Reviewing a minibinder against Thiofilum CutA

The target is the divalent-cation tolerance protein CutA from Thiofilum: MTANHLILLTSWPDLTAAQQAAKLFVEQHLAACVKLIPQAQSFYIWDNQLEESTETILIIKTTQQQYQALQETLIRIHPYQVPELIGYPASHGLPAYLAWIEQSTQ

The starting design is a 65-residue minibinder: SEEERLAREIIEFLIEQIPQTIRNYIEDQKQLEPGSEEAKRKKRRFLRYLTNLIRKLIEEIRGLQ

This is the structural model for those sequences.
Amino acid sequence: MTANHLILLTSWPDLTAAQQAAKLFVEQHLAACVKLIPQAQSFYIWDNQLEESTETILIIKTTQQQYQALQETLIRIHPYQVPELIGYPASHGLPAYLAWIEQSTQ
Amino acid sequence: SEEERLAREIIEFLIEQIPQTIRNYIEDQKQLEPGSEEAKRKKRRFLRYLTNLIRKLIEEIRGLQ
């Protein structure tokens, strides 16, 4: 089995949309917390050309139980055809904080 | 149902974001030389994002009821 608590990374091209997505994830109990870091520069190859864009990073704290619902919701609202979504298990955490994540995603 | 409620929240999200995406594009283009490679690249990116958002909105509406 995998870790119960997850840290997810995704990004949005627009800060206001990222804020609204964060609110939706928390209000729907899909995430306990979403932290936004605006003005990230992204570099990648697209159509054989170097692309550069500005994005807002979202750091999402959630649970394994909510991952699939969060992924589905993200896909339904995201402007990208293939949105960034990658996750890491929380191997350690303050027990009370981990319990709060569980309670907030019920 | 809970799924119908979530779908309506998603629709509200998309309804708000499409005009904002358009306004941001228009404002960004004011800062660019018309016809420049950067302006053309950003237009292609914008049209791709807008098309995707509209398609997702239509699918949500189709899924209601």

The site centers on target A17, Q20, A21, R76 and I77, all in helices, and on the loop carrying H78, P79 and Y80. Binder helix 1 lies along the helical surface, while helix 2 covers the loop and reaches target strand residues W46 and E51. All structures and effects on binding described here are computed estimates, not measurements.

1. The first candidate changes binder R to T at position 5 and K to F at position 56. Its predicted hold on the target is far looser. Position 5, in helix 1, has no steady contact in either form. In helix 2, K56 hydrogen-bonds to the backbone of target I75, H78 and Y80, whereas phenylalanine only rests against target R76 and I77. Losing those bonds is the likely cause, though the substitutions come together. The start remains the running best.

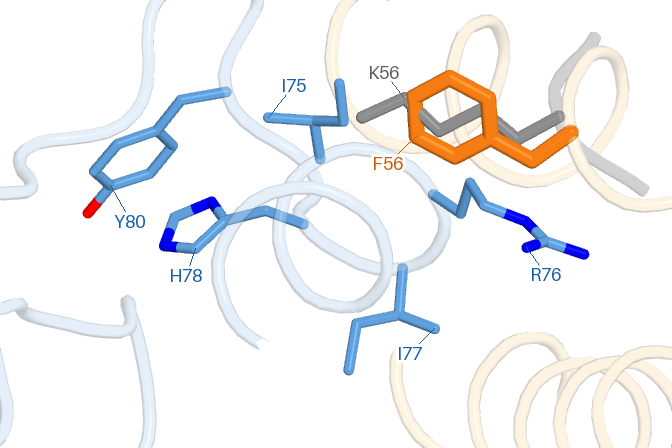
K to F at position 56, with the old side chain gray, the new one orange, and target I75, R76, I77, H78 and Y80 blue. Dashes in these pictures mark polar contacts in a single prediction; the text goes by what most predictions agree on, which may be fewer bonds.

2. Modeling suggests that with L to I at position 6, the binder retains its affinity. Leucine in helix 1 leans on target Q28, while isoleucine only grazes target R76. The Q28 contact therefore seems dispensable. The substitution is not kept.

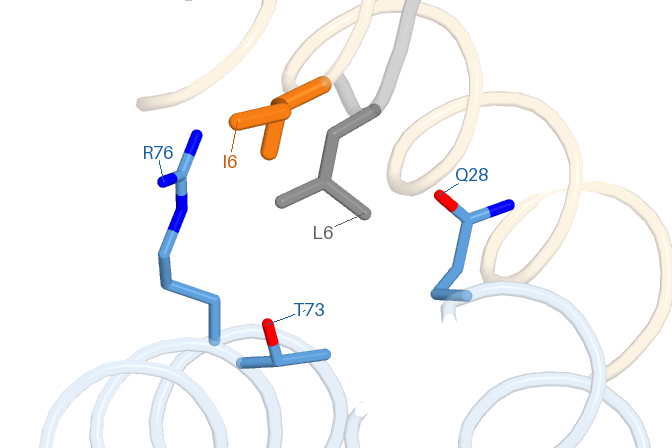
L to I at position 6, near target Q28, T73 and R76.

3. If R to Y at position 5 accompanies L to I at position 6, the predicted verdict is no change. Tyrosine brushes target Q28, isoleucine again gives up that contact, and binder R45 gains a hydrogen bond to the backbone of target E52. The ring apparently finds little surface to bury. Neither substitution is kept.

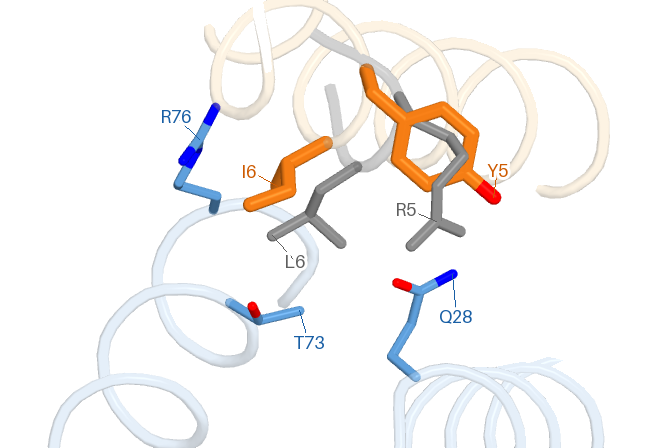
R to Y at position 5 and L to I at position 6, near target Q28, T73 and R76.

4. The substitution is N to H at position 24, and the modeled hold is neither tighter nor looser. Histidine preserves this helix 1 position's hydrogen bond to target D14 and adds some packing there. Both side chains can donate to a carboxylate, which may make them interchangeable. Binder N24 stays.

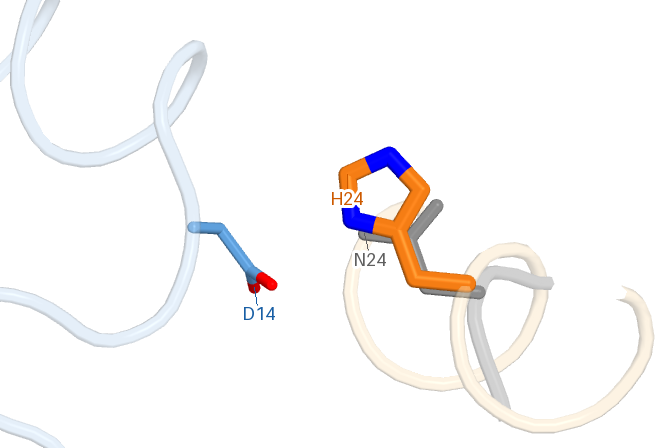
N to H at position 24, beside target D14.

5. With R to L at position 45, the binder is predicted to keep its affinity. Helix 2 loses a salt bridge to target E51, and leucine merely skims target Y44, E51, E52 and S53. Binder R44 and R48 now pair with E51, which probably compensates. The running best is unchanged.

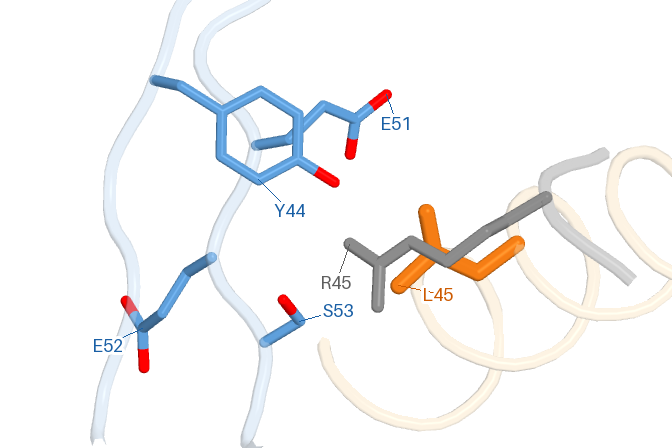
R to L at position 45, with target Y44, E51, E52 and S53.

6. If A to R at position 7 is introduced, the computed verdict is improvement. Alanine in helix 1 scarcely reaches target R76, and arginine puts a positive charge close to it. Like charges ordinarily repel, so the contacts do not explain the gain. This candidate becomes the running best.

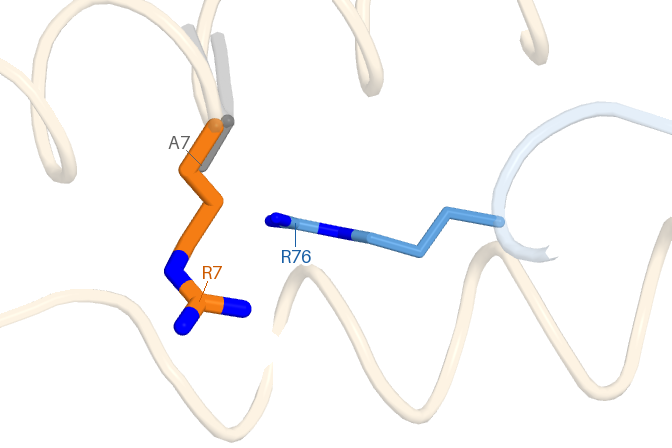
A to R at position 7, beside target R76.

7. This candidate combines N to Y at position 24 with K to I at position 56, and the predicted hold is looser. Tyrosine forfeits the hydrogen bond to target D14, and isoleucine trades lysine's backbone bonds for contact with target R76. Binder L14 also leaves target I77, and binder Q20 leaves target T16. Either substitution could be responsible, and both are dropped.

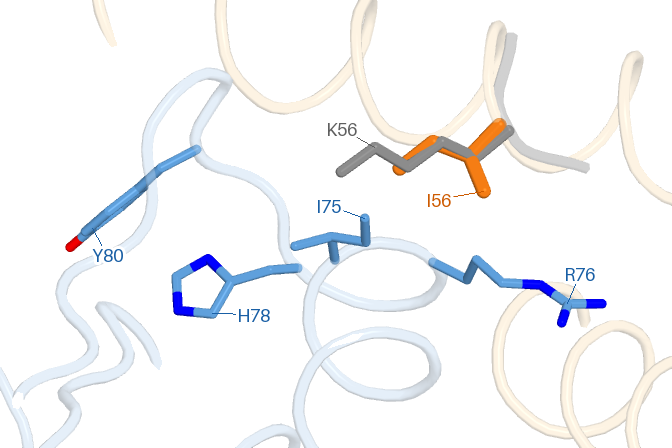
K to I at position 56, with target I75, R76, H78 and Y80.

8. Modeling suggests that affinity holds steady upon R to K at position 7. Lysine likewise sits near the positive charge of target R76, so whatever helps here seems not to be unique to arginine. Binder R7 stays.

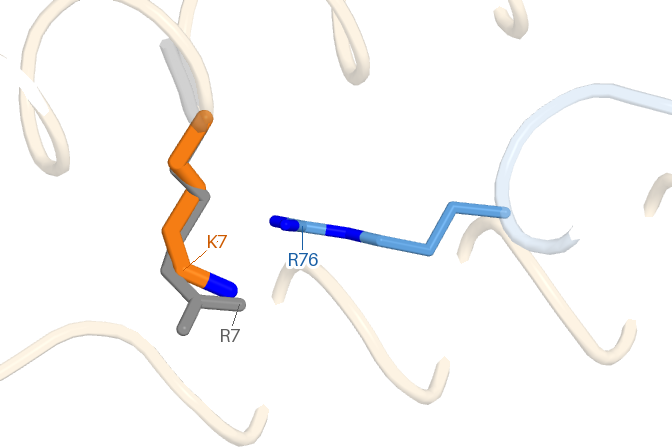
R to K at position 7, beside target R76.

9. With E to R at position 9 and E to I at position 59, predicted binding improves. In helix 1, E9 only brushes target L24 and Q28, whereas arginine lies against L24 and forms a salt bridge with target E27. A long positive side chain plausibly suits a hydrophobic patch beside an acid. Position 59, in helix 2, makes no steady contact either way, but its contribution cannot be separated. Both substitutions enter the running best.

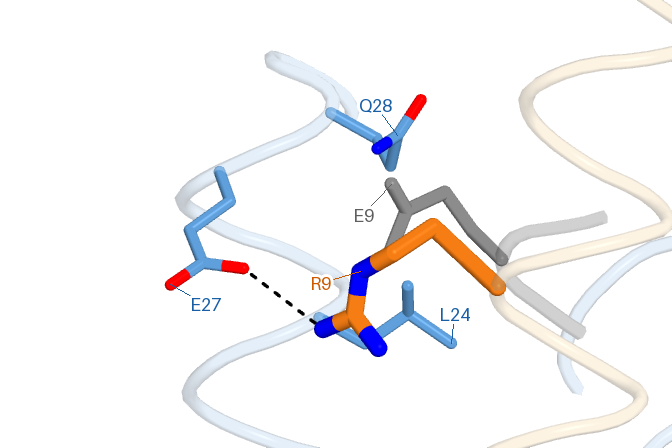
E to R at position 9, with target L24, E27 and Q28.

10. The substitutions are E to R at position 16 and L to H at position 53, and the modeled hold loosens. Arginine in helix 1 makes fuller contact with target Q20, and histidine in helix 2 sits against target P79 as leucine does. Binder I10 gains contact with target T73, and binder Q17 bonds to target Q20. These added contacts do not explain the loss, though a polar ring may suit proline less well than leucine does. Neither substitution is kept.

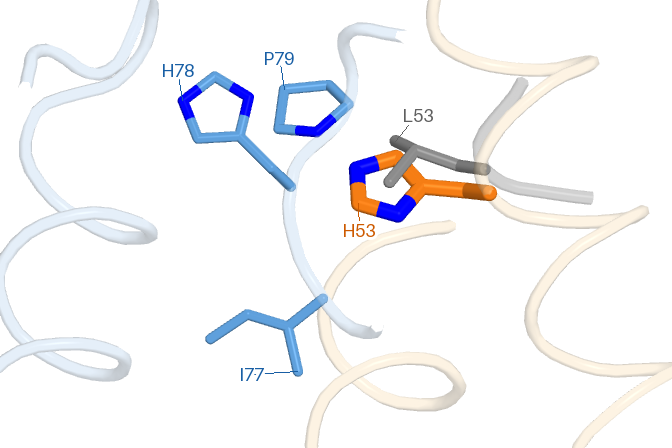
L to H at position 53, with target I77, H78 and P79.

11. Upon R to W at position 48, the binder is predicted to lose affinity. Either side chain reaches from helix 2 to target W46. Although binder Y49 gains a hydrogen bond to target Y80, binder R41 loses contact with target E51 and binder R45 loses its bond to the target E52 backbone. The bulky ring may unsettle its neighbors along the strand. Arginine stays.

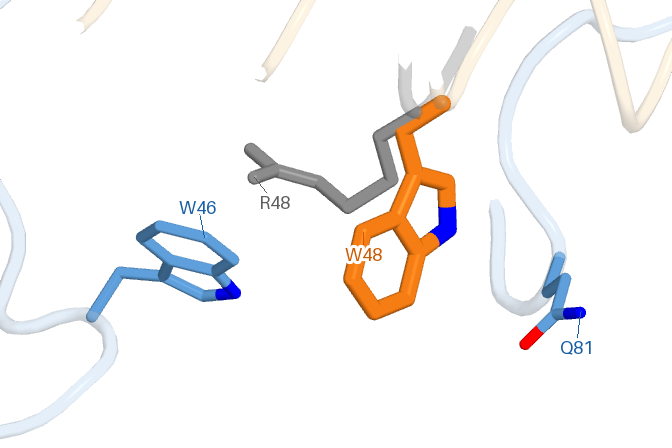
R to W at position 48, with target W46 and Q81.

12. If E to Q at position 2 is introduced, the expected result is no change. Neither residue steadily engages the target from the start of helix 1, so this charge probably matters little. The running best stands.

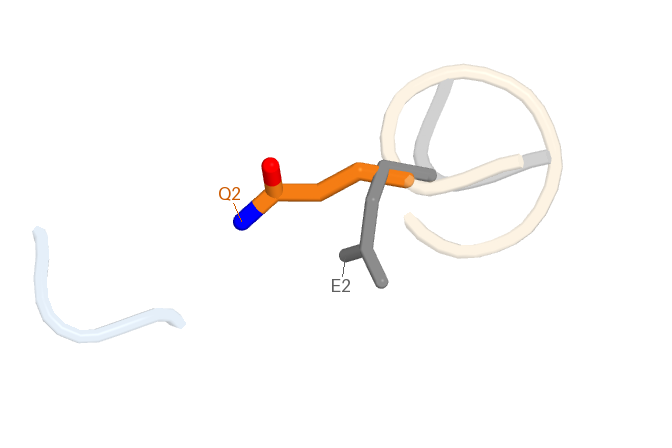
E to Q at position 2, with no target residue near enough to draw.

13. Here K to F at position 56 comes alone, and the computed hold is far looser. The bonds to the backbone of target I75, H78 and Y80 give way to packing against R76 and I77. Binder L14 and Q20 also lose their contacts with target I77 and T16, respectively. Lysine's ammonium group likely caps backbone carbonyls where the target helix ends, which neither phenylalanine nor isoleucine can do. This substitution would be enough to account for candidate 1, and it is discarded.

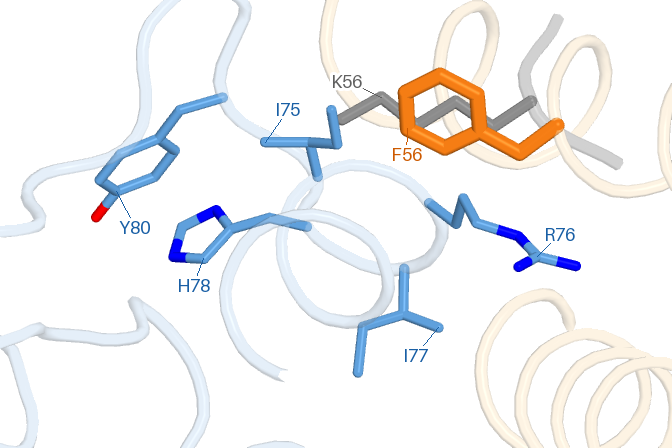
K to F at position 56, with target I75, R76, I77, H78 and Y80.

14. Modeling suggests that with Q to E at position 20 and R to L at position 48, affinity is retained. Glutamate in helix 1 keeps the contact with target T16, while leucine lets go of target W46. That contact appears optional, which fits bulk being tryptophan's problem. Neither substitution is carried forward.

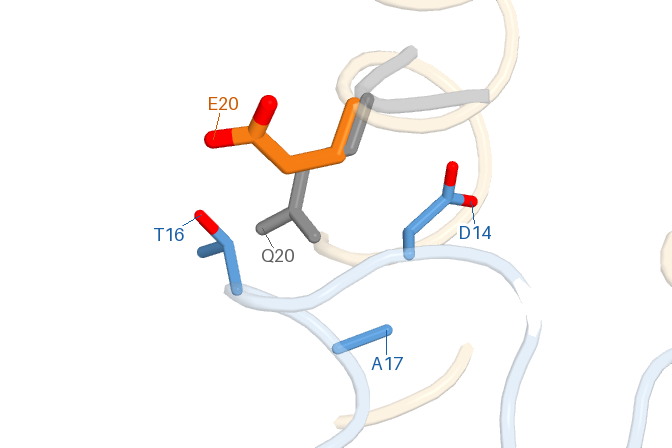
Q to E at position 20, with target D14, T16 and A17.

15. For R to K at position 48, the predicted verdict is no change. Lysine rests on target W46 as arginine does, presumably because it is similarly long, flexible and positive. Binder R48 stays.

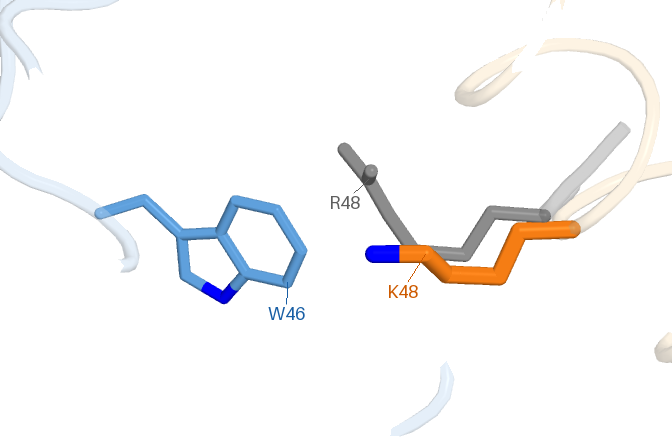
R to K at position 48, beside target W46.

16. The substitution is F to L at position 13, and the predicted hold is looser. From the middle of helix 1, phenylalanine nestles among target W12, Q20, A21 and I77. Leucine keeps Q20 and I77 and picks up target L24, but loses W12 and A21. The smaller side chain probably fills this pocket less well, and it is not kept.

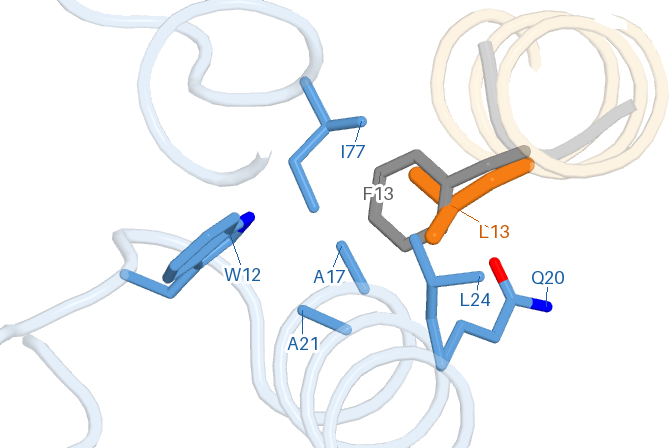
F to L at position 13, among target W12, A17, Q20, A21, L24 and I77.

17. Upon R to K at position 9, the binder keeps its modeled affinity. Lysine lies against target L24 and Q28 without the salt bridge to target E27. That bridge thus seems inessential, and any benefit here may come from packing or from replacing a negative charge with a positive one. Binder R9 stays.

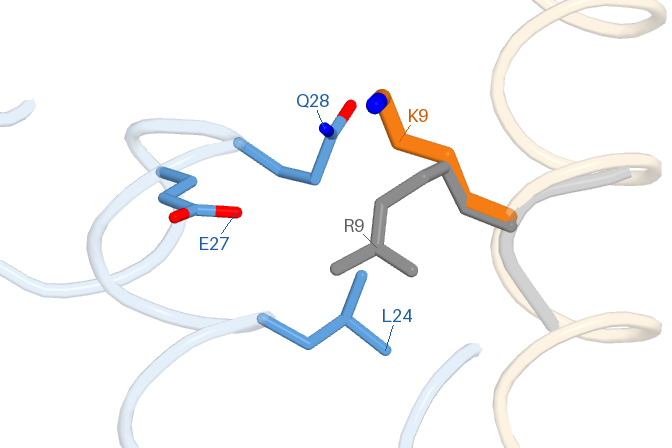
R to K at position 9, with target L24, E27 and Q28.

The overall best is candidate 9, carrying A to R at position 7, E to R at position 9 and E to I at position 59. It is predicted to bind better than the start, with a confidently modeled interface.

Its sequence is: SEEERLRRRIIEFLIEQIPQTIRNYIEDQKQLEPGSEEAKRKKRRFLRYLTNLIRKLIIEIRGLQ

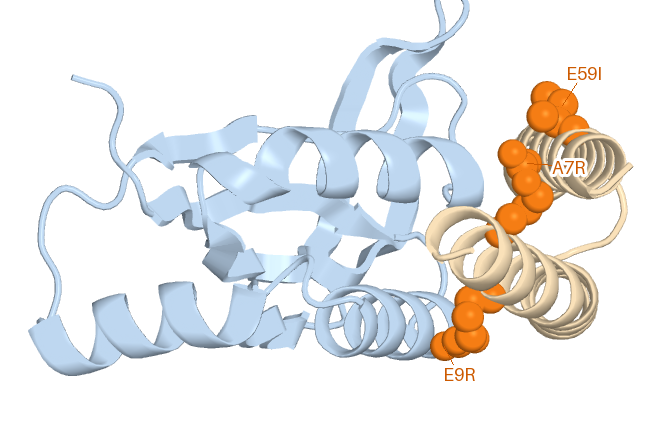
The final complex, with the target pale blue, the binder pale orange and the side chains that differ from the start as orange spheres.

The predictions favor, above all, a lysine at binder position 56 to bond with the backbone of target I75, H78 and Y80, along with a phenylalanine at position 13 to fill the pocket by target W12, A21 and I77. Binder I10, L14, Y49 and L53 supply hydrophobic packing around target I77 and P79, though none is tested alone. Arginine or lysine is favored at binder position 7, for unclear reasons, and probably at position 9. A hydrogen-bond donor that fits against target D14 seems prudent at position 24, while positions 2, 6 and 45 tolerate the substitutions tried. The predictions argue against nonpolar residues at position 56, leucine at position 13, tryptophan at position 48 and, less certainly, histidine at position 53.